A histidine on a β-strand, with other histidines nearby, is the landmark of this site on NikR, the nickel-responsive transcriptional regulator of Methanobacterium spitsbergense. The binder is an 88-residue miniprotein. Every structure and binding outcome described here is computed, and none is measured.

Target sequence: MSLPTKLLNKFDNMLGDRRYRSRSNGVQDAMKNYIEQYESINEIKGEEVGTIFILYDHHSRVLENIICIQNEYHMYINSVMHTHVTDNQSLEVIIVKGDIKYITNISDKLMGLNGVEEVKLTTILIDSK

Starting binder sequence: GLELEIVKIGDNLYLATVRIIFPDGRVEEANIVVPGDDDDDDDELGEYKFKRFPKFNYSAATIARLYYKLDDAKTLKEVIDIVKEFAQ

Structure prediction before any mutation:
């Protein structure tokens, strides 16, 4: 498995600070934690509300693809806020509501787009007030 | 359609909110902070403090182009002109 050197060096430094026995042990724990976070999302049942934060390269053609995905999943999208954050970067904030399975699909599709730099999904369970 | 809302937030500084109102009730909006021009017409600005434009092409290409233009806008007049262009 090939990894960027800067990432691996930062990871190894963290392993030393946390007194892991080996890199293999640290990687195993990191993967286990990541899998557990994924499984926790899939165990959430019922209707959720949340935000999808999308940071993307302003100069790419990716925004059209982002909007195509929004249009495909329009039934789960309440509102979208667009803002220009730096000369090279723009932010889309999508308010989503619905079954977590489909909200997660939106996030996953966005993450796969060339030109998207970061996607963050946060959801909460809707309780009646 | 499109909505344009303009709020003065400081000395020669404005927050322009451009909203796309979809037929299904979904709302997309862009918030743009821009200066005005010294020669801005108060009557023109008053007309655009809140205005709805009923026509809009909802294609992803058009929406993307609208946002790209708004992101590059340098003045309140440019924002107003962009909205008028897309609201034909």
């Amino acid at each position: 498995m090939s990894l960027p050197t800067k990432l691996l060096n930062k990871f190894d430094n963290m392993l030393g600070d946390r007194r892991y026995r080996s890199r293999s042990n640290g990687v195993q724990d990191a993967m286990k934690n990541y899998i557990e976070q994924y499984e926790s999302i899939n165990e959430i049942k019922g209707e959720e509300v949340g935000t999808i934060f999308i940071l993307y390269d302003h100069h790419s053609r990716v925004l059209e693809n982002i909007i195509c995905i929004q249009n495909e999943y329009h039934m789960y999208i309440n509102s979208v806020m667009h803002t220009h954050v730096t000369d090279n970067q723009s932010l889309e904030v999508i308010i989503v509501k619905g079954d977590i399975k489909y909200i997660t699909n939106i996030s996953d599709k966005l993450m796969g787009l060339n030109g998207v730099e970061e996607v963050k999904l946060t959801t909460i369970l809707i309780d009646s007030k | 359609g499109l909505e344009l809302e303009i709020v003065k937030i400081g000395d020669n500084l404005y927050l322009a909110t451009v909203r796309i109102i979809f037929p299904d009730g979904r709302v997309e909006e862009a918030n743009i902070v821009v200066p005005g021009d010294d020669d801005d017409d108060d009557d023109e600005l008053g007309e655009y403090k809140f205005k709805r434009f009923p026509k809009f092409n909802y294609s992803a290409a058009t929406i993307a182009r609208l946002y790209y233009k708004l992101d590059d806008a340098k003045t309140l007049k440019e924002v107003i002109d962009i909205v008028k262009e897309f609201a034909q």

That landmark is target His82. The binder's third strand pairs with the strand carrying it, while the binder's first helix lies against target residues including His58, Leu63 and Ile67. All mutations are in the binder. Each candidate is made from, and compared with, the working design, meaning the best so far.

Problem: What happens when Phe22Tyr, on the second strand, is combined with Asp71Met, on the first helix?

Solution: Predicted binding is sharply reduced, and no reliable bound arrangement emerges. Phe22 only grazes target Asn71, but Asp71 sits among target His58, His82 and His84 and hydrogen-bonds to target His82 and Ser90. Methionine cannot replace those polar bonds, a plausible cause, although the mutations are not separated.

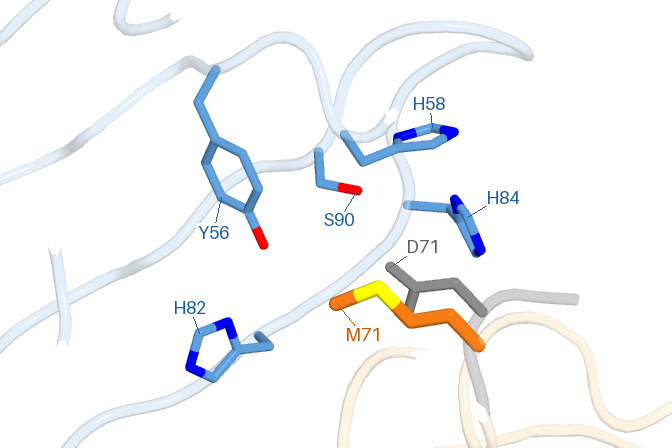
Asp71Met beside target His58, His82, His84 and Ser90, with the old side chain gray, the new one orange and target residues blue. Dashes in these pictures mark polar contacts in a single prediction; the text counts only contacts that most of the models share.

Problem: How does Ala60Glu, in the first helix, affect the complex?

Solution: It is predicted to destabilize the complex severely, leaving the binder's placement uncertain. Ala60 rests against target Ile67 and Cys68. This snug, nonpolar spot probably cannot accommodate a longer, charged side chain.

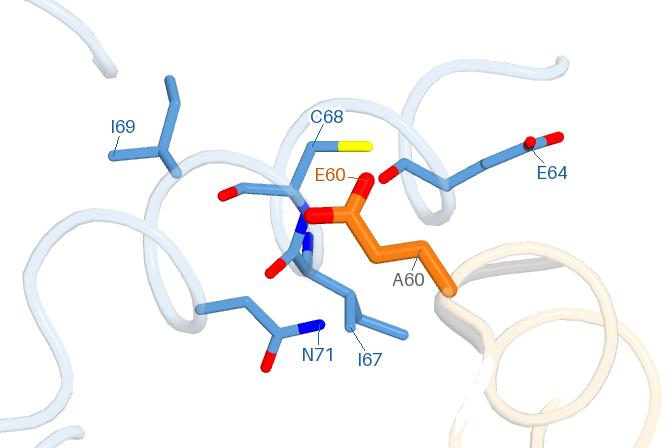
Ala60Glu, laid onto the earlier design's pose, near target Glu64, Ile67 and Cys68.

Problem: What follows from Arg26Asn on the pairing strand together with Tyr68Lys on the helix?

Solution: The candidate comes out far behind in the prediction, without a dependable binding geometry. Arg26 normally hydrogen-bonds to target Asn71 and the Gln70 backbone and lies against target His74 and Ile77. Tyr68 contacts target His58 and Leu63 and bonds to the target Ser60 backbone. Asparagine shortens the reach and lysine removes the ring, so either could be responsible.

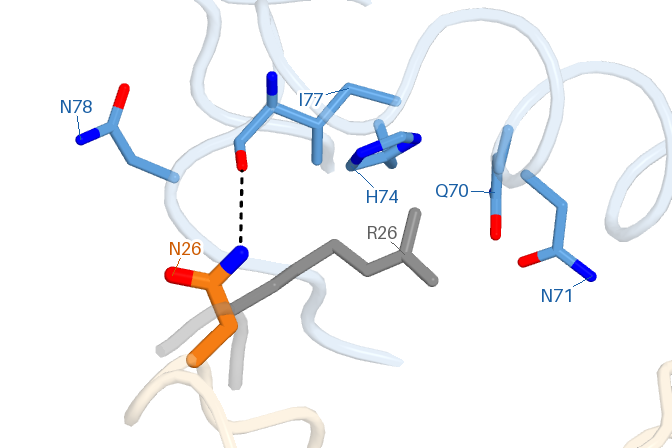
Arg26Asn with target Gln70, Asn71, His74 and Ile77.

Problem: Where does the pair Glu29Phe and Tyr68Leu leave the design?

Solution: Predicted binding is essentially unchanged, so neither is kept. Phe29 preserves the backbone bonds to target Val80 and His82 and adds packing on target Val80 to that on Met81. Leu68 retains only the target His58 contact, and binder Tyr67 loses touch with target Ile67. A gain on the strand may offset a loss on the helix, or both may be minor.

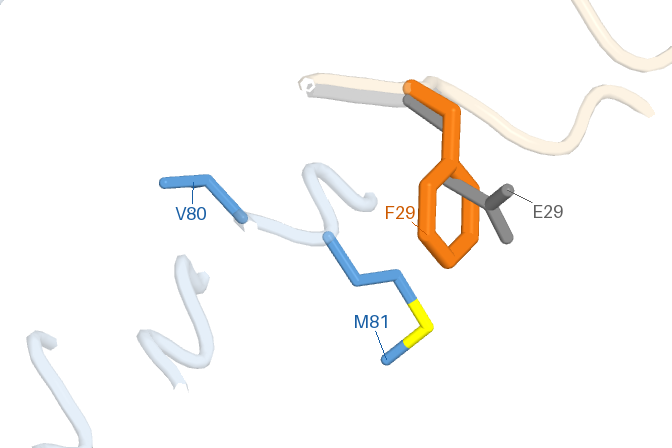
Glu29Phe next to target Val80 and Met81.

Problem: What is the effect of Ala30Tyr on the strand with Tyr67Asp on the helix?

Solution: The pair is expected to reduce affinity greatly, and the complex cannot be modelled with confidence. Both original residues touch target His82, and Tyr67 also covers target Leu63 and Ile67. A ring at position 30 might crowd the histidine, while aspartate at 67 would put charge against a hydrophobic surface.

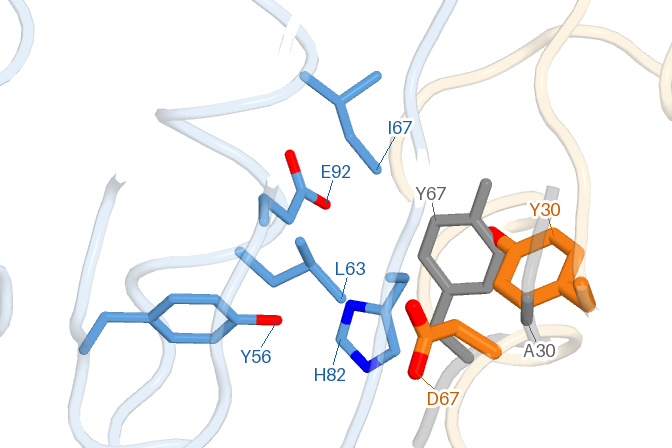
Tyr67Asp and Ala30Tyr with target Leu63, Ile67 and His82.

Problem: How do the helix mutations Arg65Glu and Tyr67Phe fare together?

Solution: They are predicted to stabilize the complex, and this becomes the working design. Arg65 has no lasting target contact, whereas Glu65 brushes target Arg61, offering it an opposite charge. Phe67 keeps the packing on target Leu63 and His82, though not Ile67, without a hydroxyl to bury. Either could supply the benefit. Binder Glu28 now lies near the like charge of target Glu92.

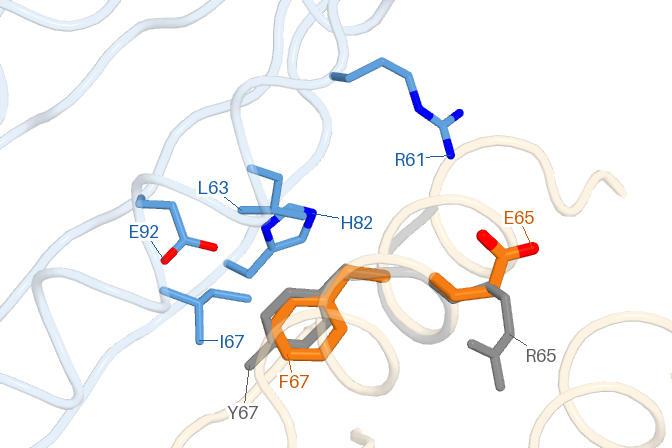
Tyr67Phe and Arg65Glu with target Arg61, Leu63, Ile67 and His82.

Problem: What does Ala30Leu do on its own?

Solution: Predicted binding stays level, and alanine remains. Leucine touches target His82 just as alanine does, so there seems to be room for a larger aliphatic group but little reward for it.

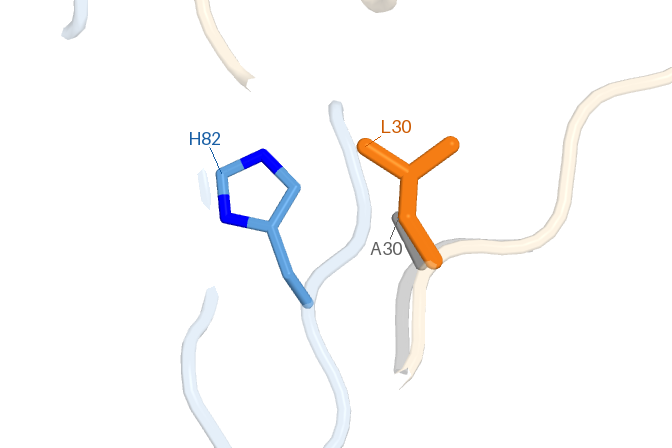
Ala30Leu beside target His82.

Problem: How does the pairing strand respond to Glu28Thr?

Solution: The mutation is expected to enhance affinity and joins the working design. Threonine keeps the contact with target Val80 and removes the negative charge near target Glu92. Relief of that repulsion is the likely explanation, perhaps helped by threonine's preference for β-strands.

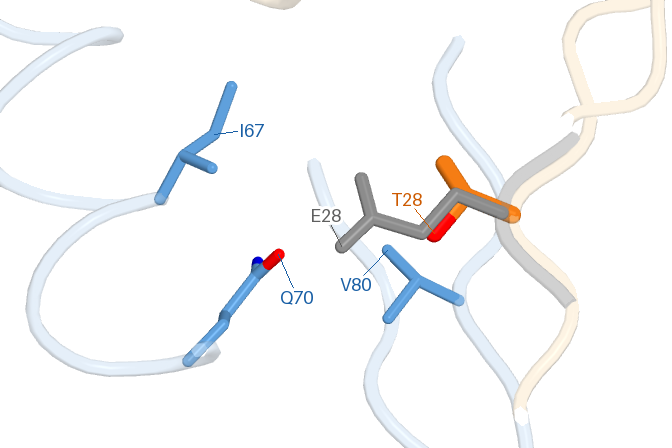
Glu28Thr near target Ile67, Gln70 and Val80.

Problem: What comes of combining Ala30Val with Tyr68Phe?

Solution: This candidate comes out behind in the prediction. Val30 still touches target His82. In the working design, Tyr68 contacts target His58, Arg61 and Leu63 and bonds to the backbone of target Val62 and Leu63; Phe68 keeps only the His58 contact. Binder Asp24 also loses its bond to target His74, and binder Val27 its backbone bond to target Asn78. The missing hydroxyl may matter, but valine could share the blame.

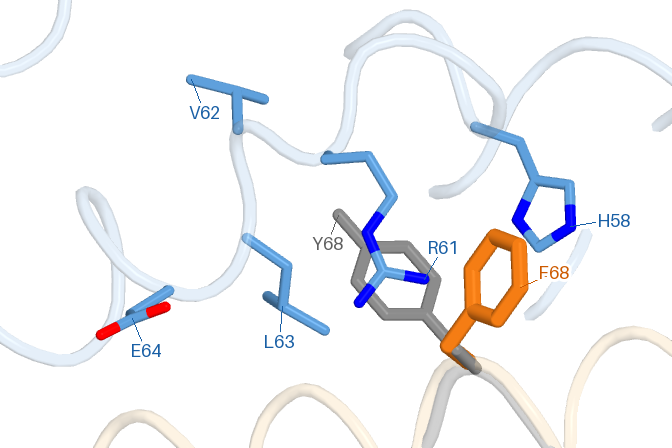
Tyr68Phe with target His58, Arg61, Val62 and Leu63.

Problem: What is the result of Ala87Gly in the second helix?

Solution: The prediction shows no real change, and the mutation is set aside. Neither residue makes lasting contact with the target from this position near the binder's C-terminus.

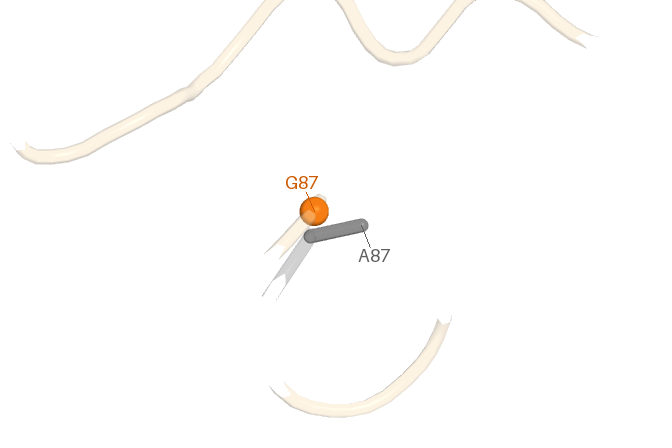
Ala87Gly, with no target residue close enough to draw.

Problem: How does the interface take Ala30His with Tyr68Thr?

Solution: Predicted binding is strongly reduced. His30 adds a hydrogen bond to the target His82 backbone, but Thr68 loses all of tyrosine's contacts. Binder Glu65 gives up a salt bridge to target Arg61, and binder Asp71 no longer packs against target His58 or His82. The pattern suggests a loosened helix, though it does not isolate either mutation.

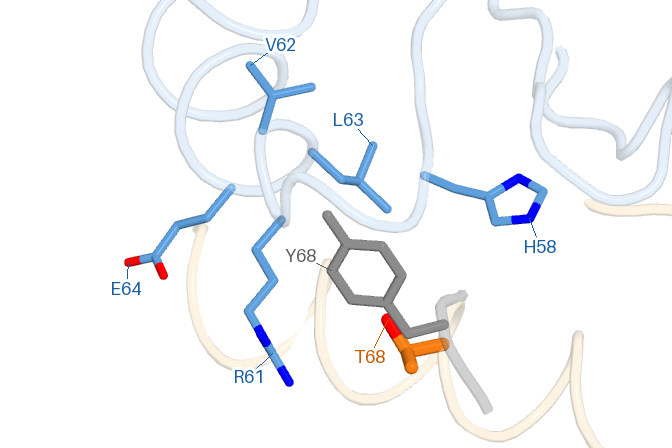
Tyr68Thr with target His58, Arg61, Val62 and Leu63.

Problem: What happens with Phe22Gln and Asp71Asn?

Solution: The pair is predicted to destabilize the complex. Position 22 still only skims target Asn71. Asp71 in the working design bonds to target His58, His82 and Ser90, while its neutral replacement keeps only the His82 bond and some packing on target His84. The histidine cluster may prefer a carboxylate, but losing Phe22 could also disturb the binder's fold.

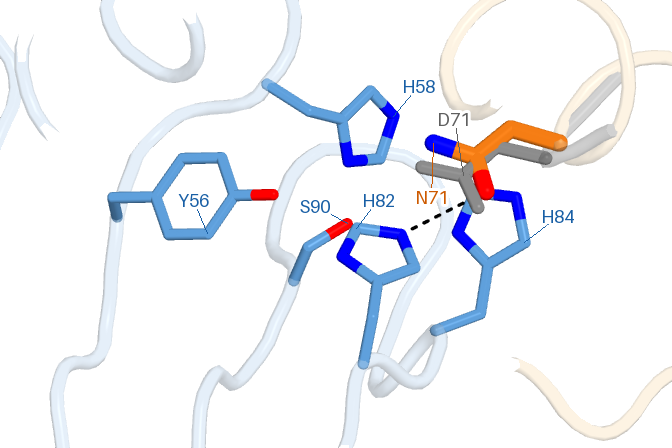
Asp71Asn among target His58, His82, His84 and Ser90.

Problem: How do the neighboring strand mutations Arg26Tyr and Val27Ile fare?

Solution: They come out well behind in the prediction. Tyr26 lies along target Ile77, Asn78, Ser79 and Val80 but lacks arginine's hydrogen bond to target Asn71. Ile27 retains the backbone bond to target Val80 and loses the one to Asn78. Broader packing, even with a regained backbone bond from binder Asn31 to target His82, apparently does not compensate.

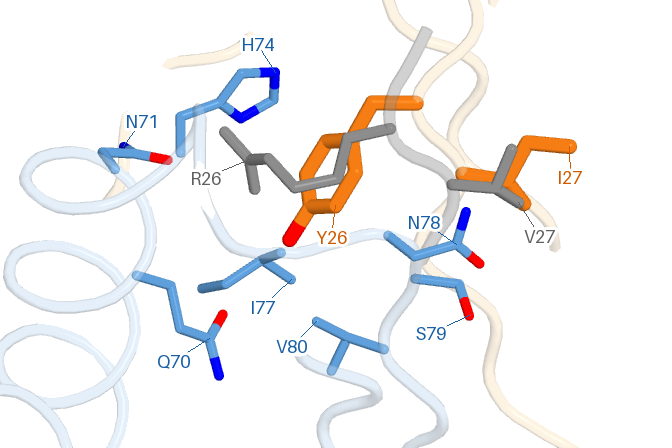
Arg26Tyr and Val27Ile with target Asn71, Ile77, Asn78, Ser79 and Val80.

Problem: What do Ile21Phe, on the second strand, and Thr62Asn, on the first helix, do together?

Solution: Predicted binding is improved, and both enter the working design. Neither position holds a steady target contact before or after. Elsewhere, binder Asn31 recovers its backbone bond to target His82, binder Arg26 settles against target His74, and binder Asp24 trades its bond to that histidine for packing. The effect is presumably indirect, and the contacts do not reveal its cause.

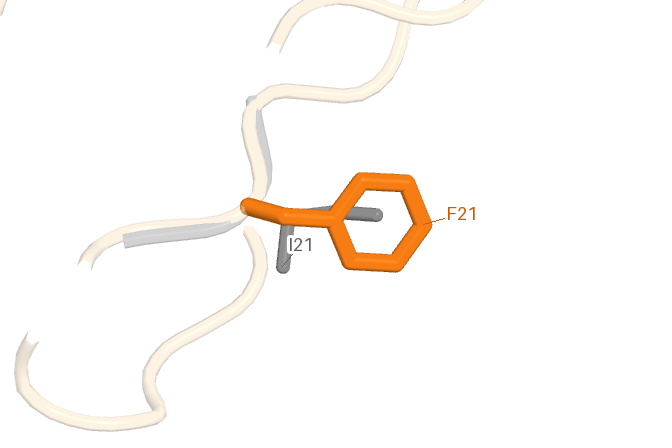
Ile21Phe, with no target residue within drawing range.

Problem: What does Ala87Gly do in this new background?

Solution: Again the candidate is about even in the prediction and is not adopted. Position 87 stays clear of the target. The backbone bond between binder Asn31 and target His82 drops out with no evident cost.

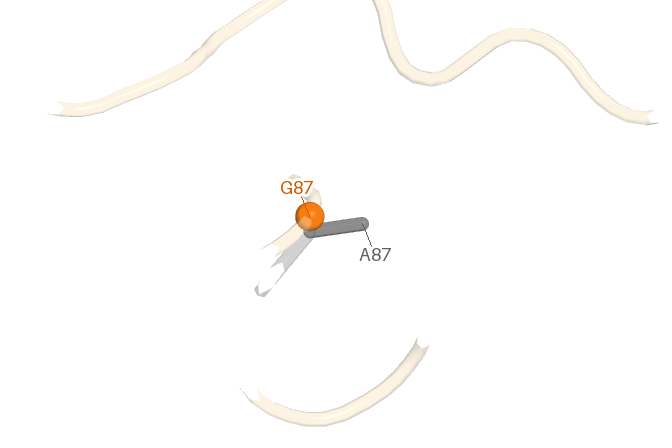
Ala87Gly, with no target residue near enough to show.

Problem: What is the effect of Arg26Asn alone?

Solution: It is expected to reduce affinity substantially. Asparagine bonds to the backbone of target His74 and Ile77, but arginine's packing on those residues and its bond to target Asn71 disappear. Binder Val27 also loses its backbone bond to target Asn78. Arginine's length and polar tip seem to secure this end of the strand, so this mutation could account for much of the earlier loss with Tyr68Lys.

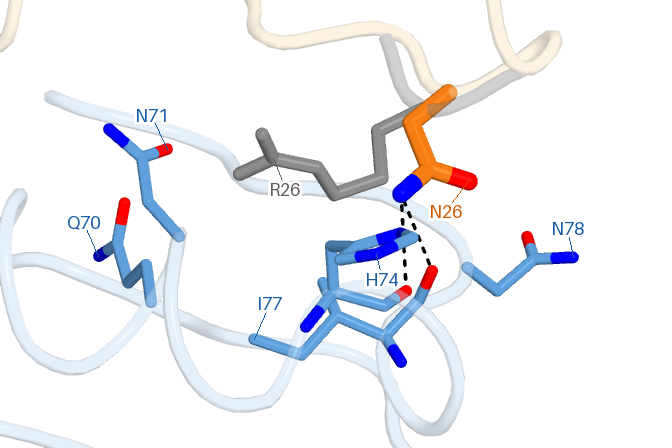
Arg26Asn with target Asn71, His74, Ile77 and Asn78.

Problem: And what of Val27Ile alone?

Solution: Predicted binding holds steady, and valine stays. Both β-branched residues support the backbone bonds to target Asn78 and Val80. This points to Arg26Tyr as the likelier source of that earlier pair's loss, although the background has since changed.

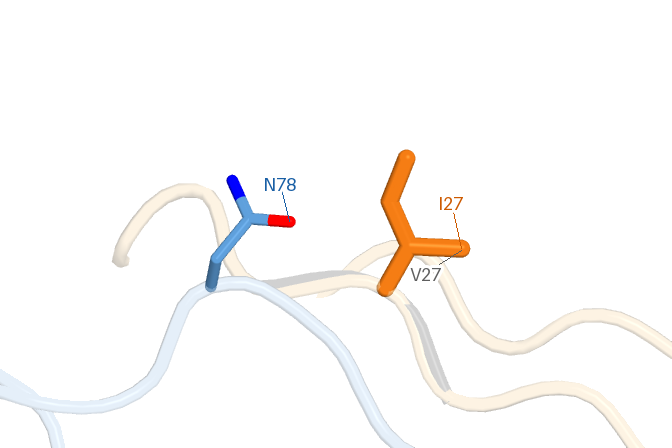
Val27Ile beside target Asn78.

Problem: What happens when Val27Ile is joined by the helix mutation Ala61Lys?

Solution: Expected affinity is much the same, so neither is carried forward. The strand pairing persists, and Lys61 lies against target Glu64, which alanine scarcely reaches. Despite their opposite charges, no salt bridge appears, perhaps because water competes for both.

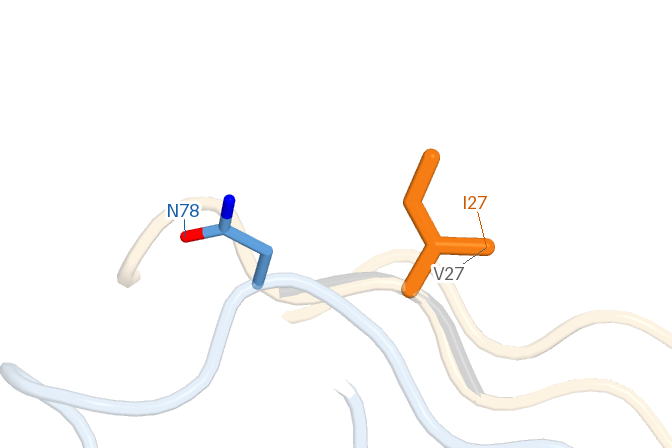
Val27Ile next to target Asn78.

The best design overall carries Ile21Phe, Glu28Thr, Thr62Asn, Arg65Glu and Tyr67Phe. It comes out far ahead of the start in the prediction, with a confidently modelled interface.

Final binder sequence: GLELEIVKIGDNLYLATVRIFFPDGRVTEANIVVPGDDDDDDDELGEYKFKRFPKFNYSAANIAELFYKLDDAKTLKEVIDIVKEFAQ

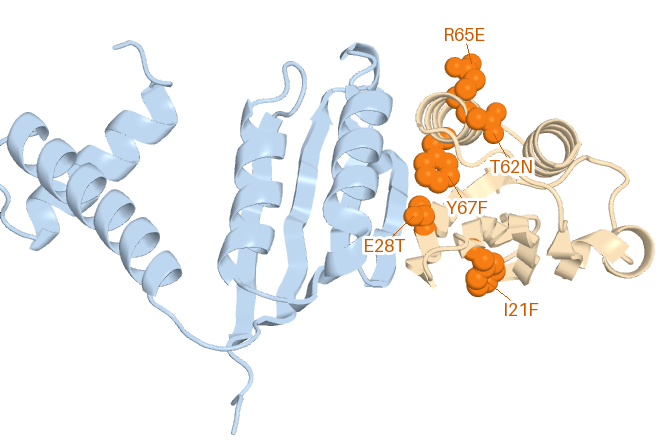
The whole final complex, with the target pale blue, the binder pale orange and side chains that differ from the start as orange spheres.

The predictions favor a binder that pairs its backbone, through positions 27, 29 and 31, with target Asn78, Val80 and His82. Along that strand, they favor arginine at 26 to reach target Asn71, His74 and Ile77, and neutral threonine at 28, near target Glu92. Valine or isoleucine serves at 27, and alanine or leucine at 30.

On the helix, the favored design places small Ala60 against target Ile67, nonpolar Phe67 against target Leu63 and His82, and acidic Glu65 opposite target Arg61. Asp71 bonds within the histidine cluster, and Tyr68 combines ring packing with bonds to the target backbone. Support for positions 65, 67, 68 and 71 comes only from paired mutations, and leucine at 68 is tolerated alongside Phe29.

The clearest things to avoid, according to the predictions, are glutamate at 60, a negative charge at 28 and shortening Arg26 to asparagine. Paired results also caution against tyrosine at 26, aspartate at 67, threonine at 68 and removing the carboxylate at 71.